Replacements in a minibinder against a winged helix protein

The target is a winged helix DNA-binding domain-containing protein from Lachnospiraceae.

Target sequence: MEIHSIPEAFQTKLRLAILSSLLTGKKSFRELKEITSSTDGNLGAQIKKLDELGYVEIEKAFVNNKPQTTCDITAFGREQFKEYVEMLEKLLKPKN

Starting binder: EEEEEEEEEEEELSEEKIERAREVLRELRRSGGYMTVAEFEEFVRSSGMFSPRFIRLATRIYERRRRFIRNEESRALLYRVMFALLVNDLLLA

Predicted structure:
Amino acid sequence: MEIHSIPEAFQTKLRLAILSSLLTGKKSFRELKEITSSTDGNLGAQIKKLDELGYVEIEKAFVNNKPQTTCDITAFGREQFKEYVEMLEKLLKPKN
Amino acid sequence: EEEEEEEEEEEELSEEKIERAREVLRELRRSGGYMTVAEFEEFVRSSGMFSPRFIRLATRIYERRRRFIRNEESRALLYRVMFALLVNDLLLA
């Protein structure tokens, strides 16, 4: 596995941070922004890209009559994250 | 600004950078989720390999995920996730 073969979904630091945060459950846009300290524009663009790639899904709902956007990692996203971690572990395999 | 240590962090991984990463990440694995949030932050900071902004990000993720440790499996998962975050940051520099 070559370093330059990093899947597109993991090619920004922010995307990996988003996906890792979602492993513990879906989160609102505001929660993800707080975790990542990103701008609205950048966070939105990265979430949109992850959605296009099939790694996350976006839910829009109303909570107390306010619109709320939540993001959740898909089963595909979870599996791809697991495979990426395994790849990194092999690349940087610790010595006994 | 584009005048930071120019491309050092954006270049291809060198063998030296990989070996330094291995040493730090080996220690992370041995710690296995037993670090407090403050200990984790200092561990990452003292390595000298990560920007202050990234240290902040990683620490917040560690803090939030630590709350979900319920057994050795979830503890091991925490450190695999943090391992991936740290390595990915180094690869993308």
């Amino acid at each position: 596995m070559e370093i330059h073969s990093i899947p597109e979904a993991f090619q920004t630091k922010l995307r990996l941070a988003i996906l890792s945060s979602l492993l513990t459950g879906k989160k609102s846009f505001r929660e993800l922004k707080e975790i990542t300290s990103s701008t609205d524009g950048n966070l939105g663009a990265q979430i949109k890209k992850l959605d296009e790639l099939g790694y996350v899904e976006i839910e829009k709902a109303f909570v107390n009559n306010k619109p709320q956007t939540t993001c959740d990692i898909t089963a595909f996203g979870r599996e791809q994250f697991k495979e990426y971690v395994e790849m990194l572990e092999k690349l940087l395999k610790p010595k006994n | 600004e584009e005048e930071e240590e120019e491309e050092e962090e954006e270049e291809e991984l060198s063998e030296e950078k990989i070996e330094r990463a291995r040493e730090v990440l080996r220690e992370l694995r041995r710690s296995g989720g037993y670090m407090t949030v403050a200990e984790f932050e200092e561990f990452v900071r003292s390595s000298g390999m990560f920007s202050p902004r990234f240290i902040r990000l990683a620490t917040r993720i560690y803090e939030r995920r630590r709350r979900f440790i319920r057994n050795e499996e979830s503890r091991a998962l925490l450190y695999r996730v943090m391992f991936a975050l740290l390595v990915n940051d180094l690869l993308l520099a």

Every structure here is predicted, and every binding outcome is inferred from those predictions rather than measured.

1. Q: What does V81I, in the binder's fourth helix, do? A: It is expected to reduce affinity, so the starting design stays. Val81 rests against target Ser20 and Phe81, and isoleucine reaches target Leu23 as well. The added contact brings no benefit, perhaps because there is little room for a larger side chain.

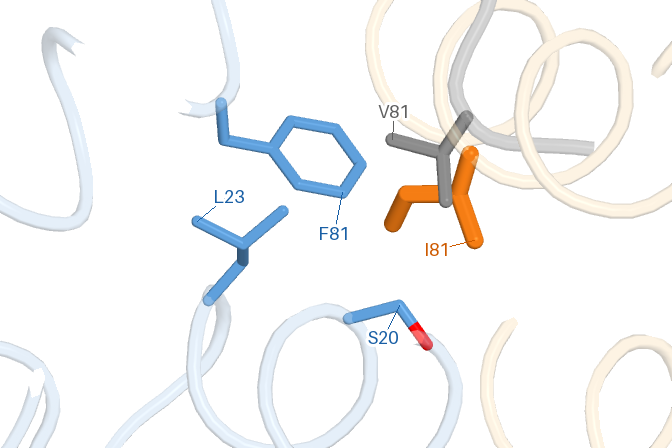
V81I beside target Ser20, Leu23 and Phe81, with the old side chain gray, the new one orange and target residues blue. These views use one predicted model apiece and draw its polar contacts as dashes; the text goes by what most predictions agree on, which may be fewer bonds.

2. Q: How does a mutant with R60Q and A84L fare? A: It scores far below the starting design and is dropped. Binder Arg60 hydrogen-bonds to the backbone of target Glu34, while binder Ala84 grazes target Leu16, Val85 and Leu88. Leucine may crowd that spot, but the mutant cannot be placed reliably, and neither replacement is tested alone.

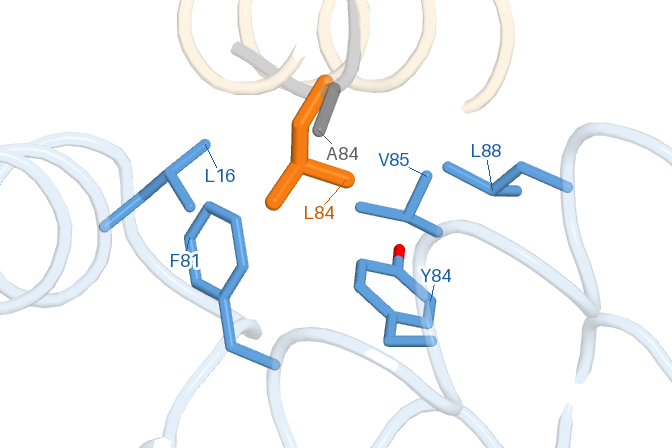
A84L among target Leu16, Phe81, Tyr84, Val85 and Leu88.

3. Q: What follows from F68L, in the binder's third helix? A: Predicted affinity hardly changes, and Phe68 stays. Leucine meets target Thr24, where phenylalanine has no consistent contact, while binder Arg60 loses its hydrogen bond to target Glu34.

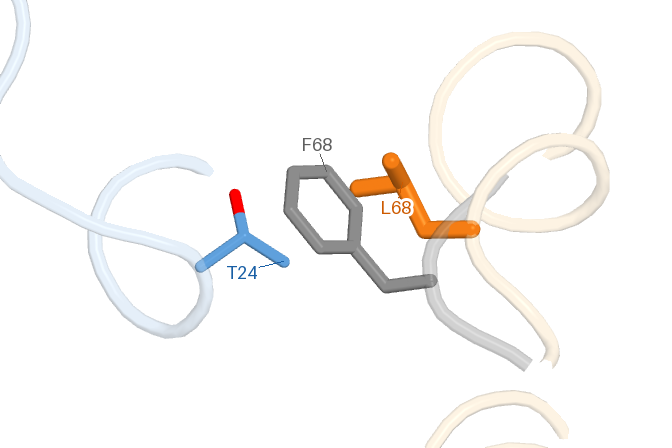
F68L beside target Thr24.

4. Q: What about R65Q, in the same helix? A: It is predicted to strengthen binding and becomes the best design so far. Like arginine, glutamine touches target Thr24 and hydrogen-bonds to the backbone of target Ser20. The benefit may be indirect, since binder Arg22 and Arg60 gain hydrogen bonds to the target backbone at Leu92 and Ile35. Binder Arg80 loses its salt bridge to target Glu89.

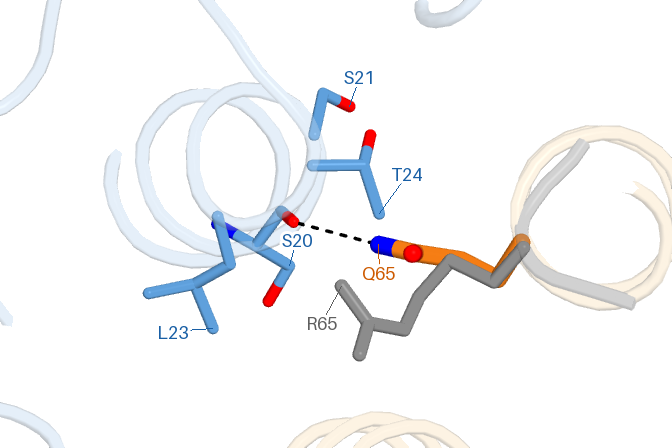
R65Q near target Ser20, Ser21, Leu23 and Thr24.

5. Q: What happens with L13I and Q65F? A: Predicted affinity increases, and both are carried forward. Binder Phe65 gives up the hydrogen bond but still lies against target Thr24. Binder loop residue 13 leaves target Leu91 and brushes target Met1. Elsewhere, binder Ile18 meets target Leu92 and the Arg80 salt bridge returns. Neither replacement can be credited alone.

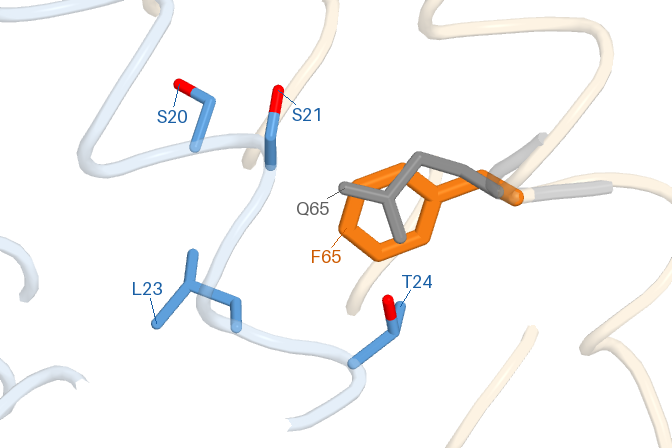
Q65F near target Ser20, Ser21, Leu23 and Thr24.

6. Q: How do F68I and R80L compare with the best design so far? A: They score far below it and are discarded. Binder residues 68 and 80 still touch target Thr24 and Val85, respectively, but leucine cannot form the salt bridge to target Glu89. That loss is at most a partial explanation, since mutant 4 improves without the bridge.

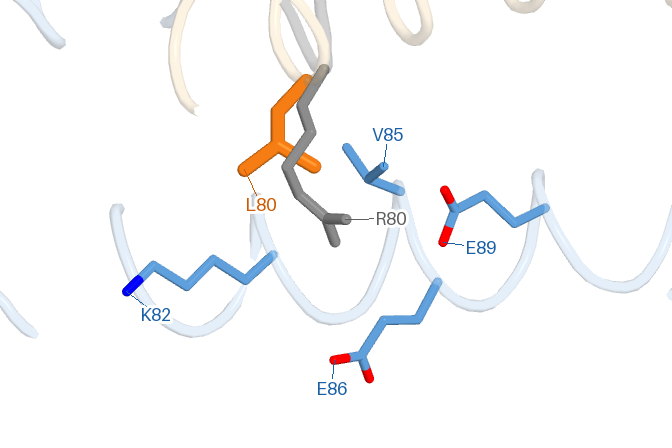
R80L with target Lys82, Val85, Glu86 and Glu89.

7. Q: What is the effect of R80M with L91A? A: The pair is expected to hurt greatly and is not kept. Binder Met80 lies against target Lys82 and Val85 without the salt bridge, and the short Ala91 no longer reaches the target's own Leu91. Lost charge, lost hydrophobic contact or both could be responsible.

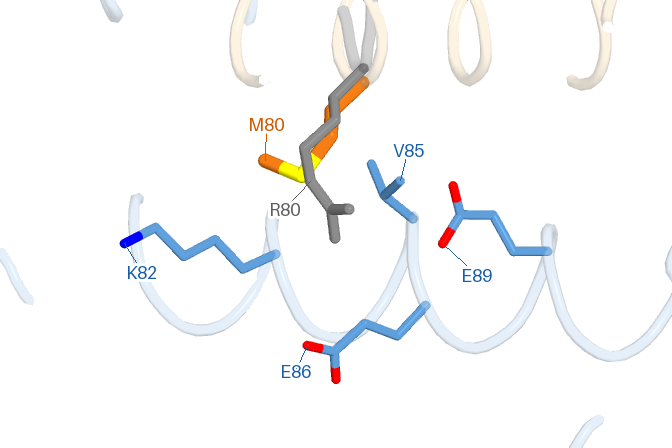
R80M with target Lys82, Val85, Glu86 and Glu89.

8. Q: What do L85M and N88M do in the binder's fourth helix? A: Predicted affinity decreases sharply, so neither stays. Binder residue 85 keeps target Leu16 and trades Ser20 for Ala17. Binder Asn88 hydrogen-bonds to target Tyr84 and the backbone of Phe10. Methionine occupies the same area without those bonds, which plausibly leaves polar target groups unsatisfied.

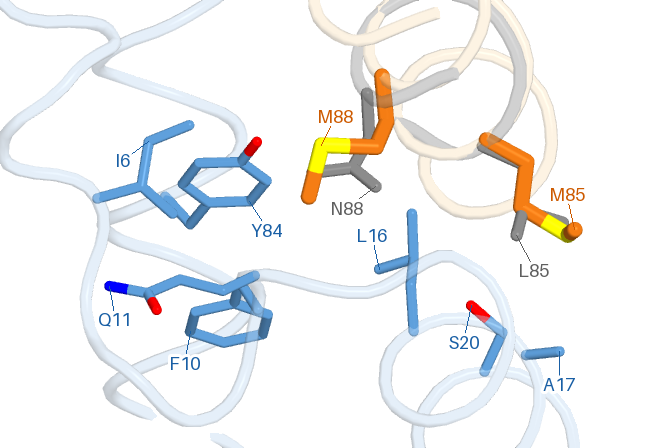
N88M and L85M among target Ile6, Phe10, Leu16, Ala17, Ser20 and Tyr84.

9. Q: How does the mutant with E8N and F83L do? A: It is expected to enhance affinity and becomes the best design so far. Binder loop residue 8 has no lasting target contact either way. Binder Leu83 keeps target Leu88 and Glu89 but drops the ring's contacts with Val85 and Leu92, and binder Ala84 now meets target Phe81. A smaller side chain may let the helix settle, although F83L is not isolated. The Arg80 salt bridge disappears again.

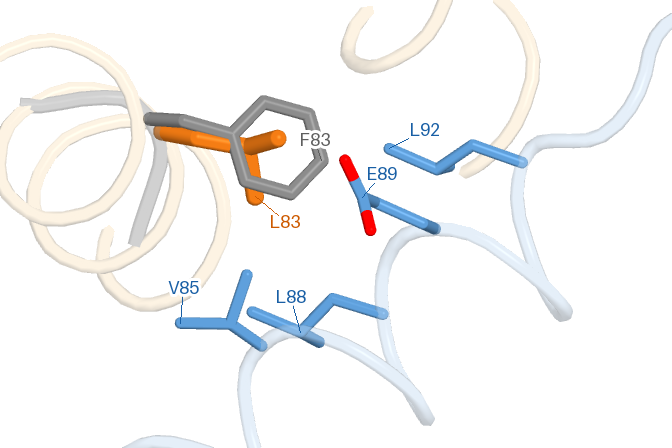
F83L against target Val85, Leu88, Glu89 and Leu92.

10. Q: What comes of F68A with A93Q? A: The mutant scores about level with the best design so far and is not adopted. Binder Ala68 still touches target Thr24, suggesting that the ring is dispensable. The binder's last residue makes no stable contact as alanine or glutamine.

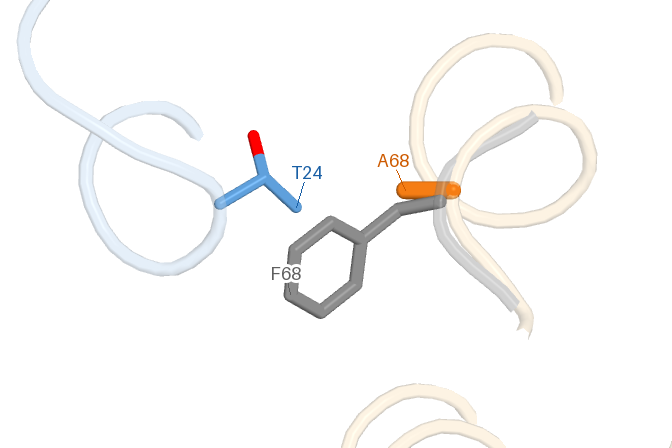
F68A beside target Thr24.

11. Q: What does E12V do in the binder's opening loop? A: Predicted affinity is essentially unchanged, and Glu12 remains. Valine removes a negative charge near target Glu2 and only skims target Met1 and Glu2. Repulsion this near a chain end may cost little.

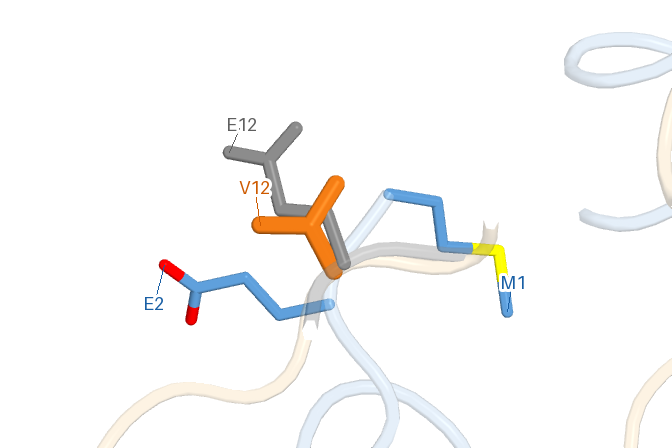
E12V near target Met1 and Glu2.

12. Q: How do A21K and L83M fare together? A: They are predicted to weaken binding greatly and are dropped. Ala21, in the binder's first helix, sits against target Leu92, a nonpolar contact that lysine loses. Binder Met83 adds target Val85, but binder Ala84 parts from target Phe81, and binder Ile13 from target Met1. Either replacement could disturb the fit.

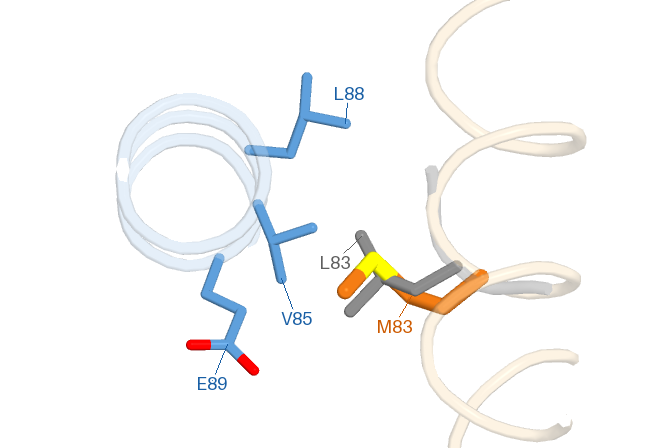
L83M against target Val85, Leu88 and Glu89.

13. Q: What if N88M is paired with L92M? A: This mutant scores far below the best design so far, which stands. Binder residue 92 touches target Gln11 either way. Binder Met88 lies along target Gln11, Thr12, Lys13 and Leu16, again without asparagine's hydrogen bonds. The shared result with mutant 8 points toward Asn88, without isolating it.

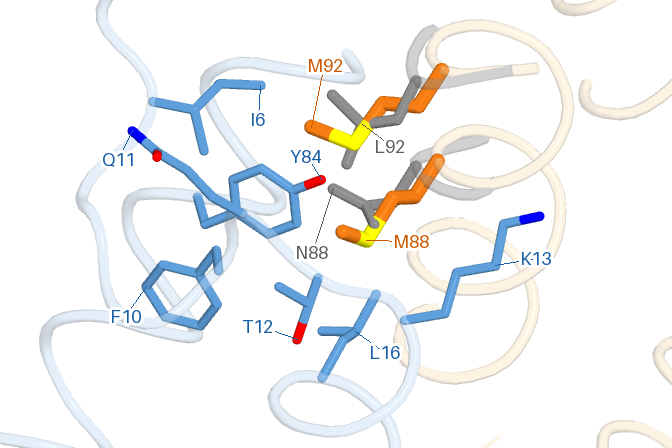
N88M and L92M among target Phe10, Gln11, Thr12, Lys13, Leu16 and Tyr84.

14. Q: What results from Y79I and A84G? A: They are expected to reduce affinity substantially, and neither is kept. Binder residue 79 loses a faint contact with target Glu89. Binder Ala84 nestles against target Leu16 and Phe81, whereas glycine makes only glancing contacts. Removing the methyl group may leave a gap and destabilize the helix.

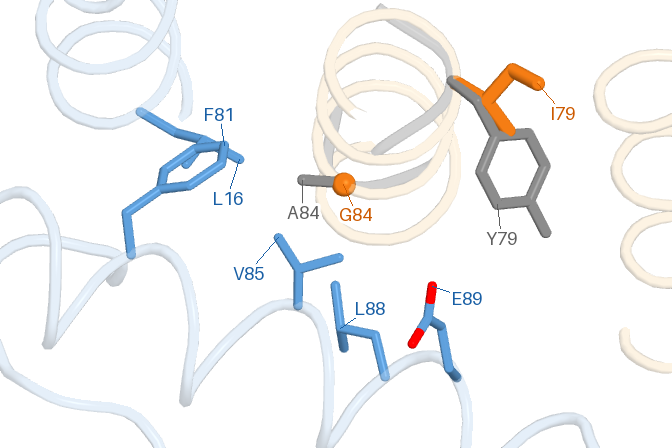
A84G and Y79I with target Leu16, Phe81, Val85, Leu88 and Glu89.

15. Q: What do E1D and R64F change? A: Predicted affinity decreases, so both are set aside. Binder residue 1 has no regular target contact in either form. In the third helix, binder Phe64 keeps arginine's contact with target Ile35 and adds Thr24 and Lys27. Arginine may better suit a surface bordered by the target's acidic Glu31 and Glu34.

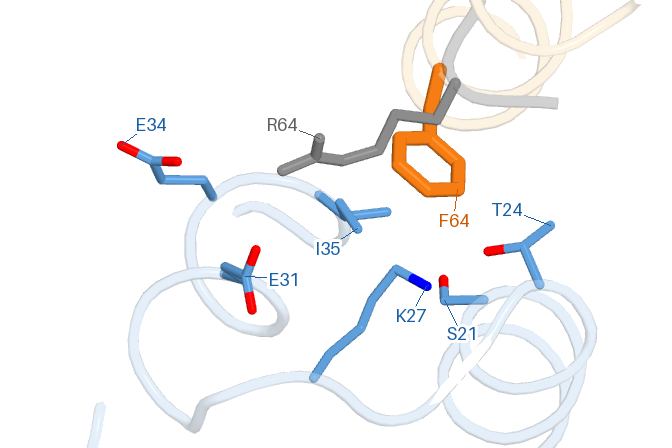
R64F near target Thr24, Lys27, Glu31, Glu34 and Ile35.

16. Q: How does I13W with I61S turn out? A: It is expected to hurt severely and is discarded. By now binder Ile13 lies along target Met1, Glu2 and Ile3, with a backbone hydrogen bond to Met1. Tryptophan loses that bond and contacts target Ile3, Ile6 and Leu91. Binder Ser61, small and polar, gives up isoleucine's hold on target Ala17 and Ile35. Both losses could matter.

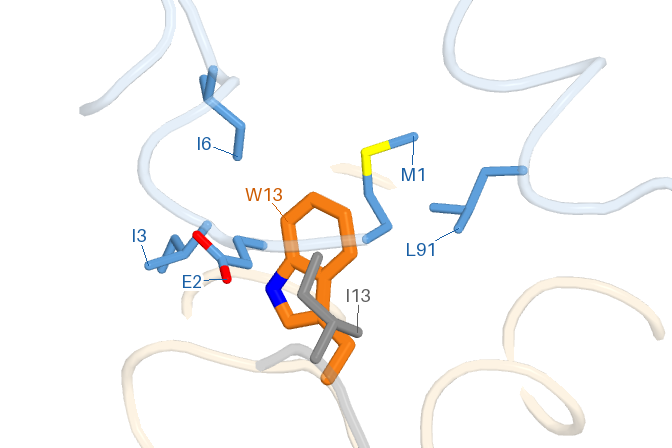
I13W among target Met1, Glu2, Ile3, Ile6 and Leu91.

17. Q: What is the effect of N8Y and L25I? A: Predicted binding stays about the same, and neither is adopted. Binder Tyr8 gains a contact with target Ile3, while binder Ile25 meets target Leu92 just as leucine does. The extra loop contact brings no evident benefit.

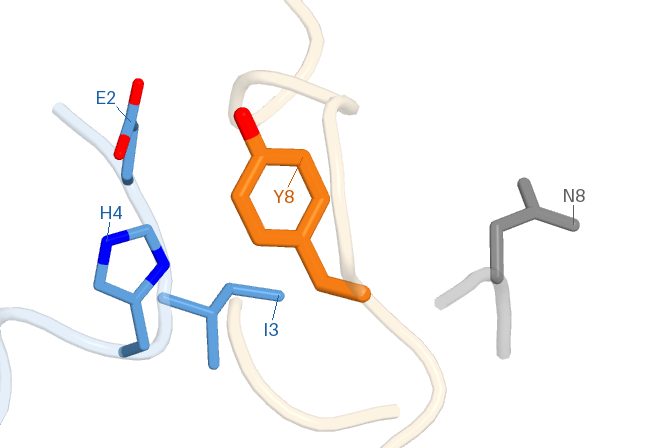
N8Y near target Glu2, Ile3 and His4, with the old binder overlaid on the new pose.

18. Q: What happens with E11V and V81W? A: Predicted affinity decreases steeply, and both are dropped. Binder residue 11 only grazes the target in either form. Binder Trp81 touches target Ser20 instead of Phe81, and binder Ile13 detaches from target Met1. Together with V81I, this suggests that position 81 tolerates added bulk poorly.

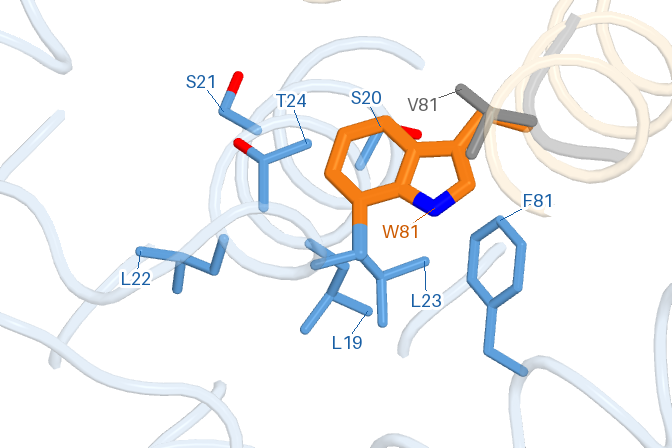
V81W near target Leu19, Ser20, Leu23, Thr24 and Phe81.

The best design overall is mutant 9, which carries E8N, L13I, R65F (by way of glutamine) and F83L. It scores far above the start, and its interface is predicted with confidence.

Final binder: EEEEEEENEEEEISEEKIERAREVLRELRRSGGYMTVAEFEEFVRSSGMFSPRFIRLATRIYERFRRFIRNEESRALLYRVMLALLVNDLLLA

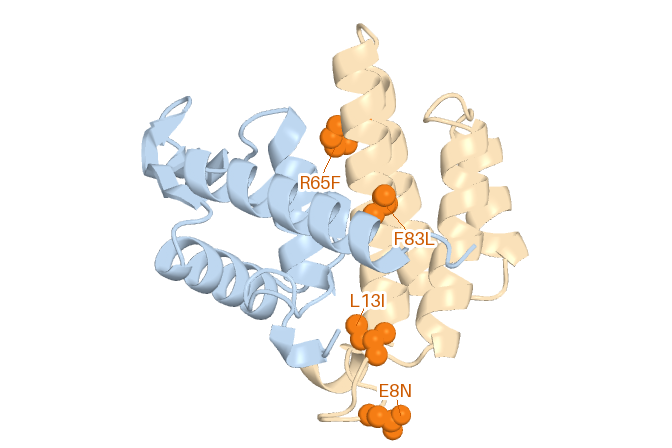
The final complex, with the target pale blue, the binder pale orange and side chains that differ from the start as orange spheres.

The predictions favor a fourth helix that presents compact nonpolar side chains to the target's Leu16, Phe81 and Leu88: binder Val81, Leu83, Ala84, Leu85 and Val87. Beside these, binder Asn88 hydrogen-bonds to target Phe10 and Tyr84, and binder Asp89, never varied, pairs with target Lys13.

In the third helix, they favor hydrophobic Ile61 against target Ala17 and Ile35, flanked by binder Arg60 and Arg64, with binder Phe65 on target Thr24. Binder Ile13 holds the start of the target chain, while binder Ala21, Arg22 and Leu25 gather around target Leu92. Binder positions 12 and 68 appear tolerant.

Avoid enlarging binder Val81, changing the size of Ala84, stripping the hydrogen bonds from Asn88, making Arg64 or Arg80 nonpolar, or putting polar side chains at 21 or 61. Most of these cautions come from paired replacements, so they remain inferences.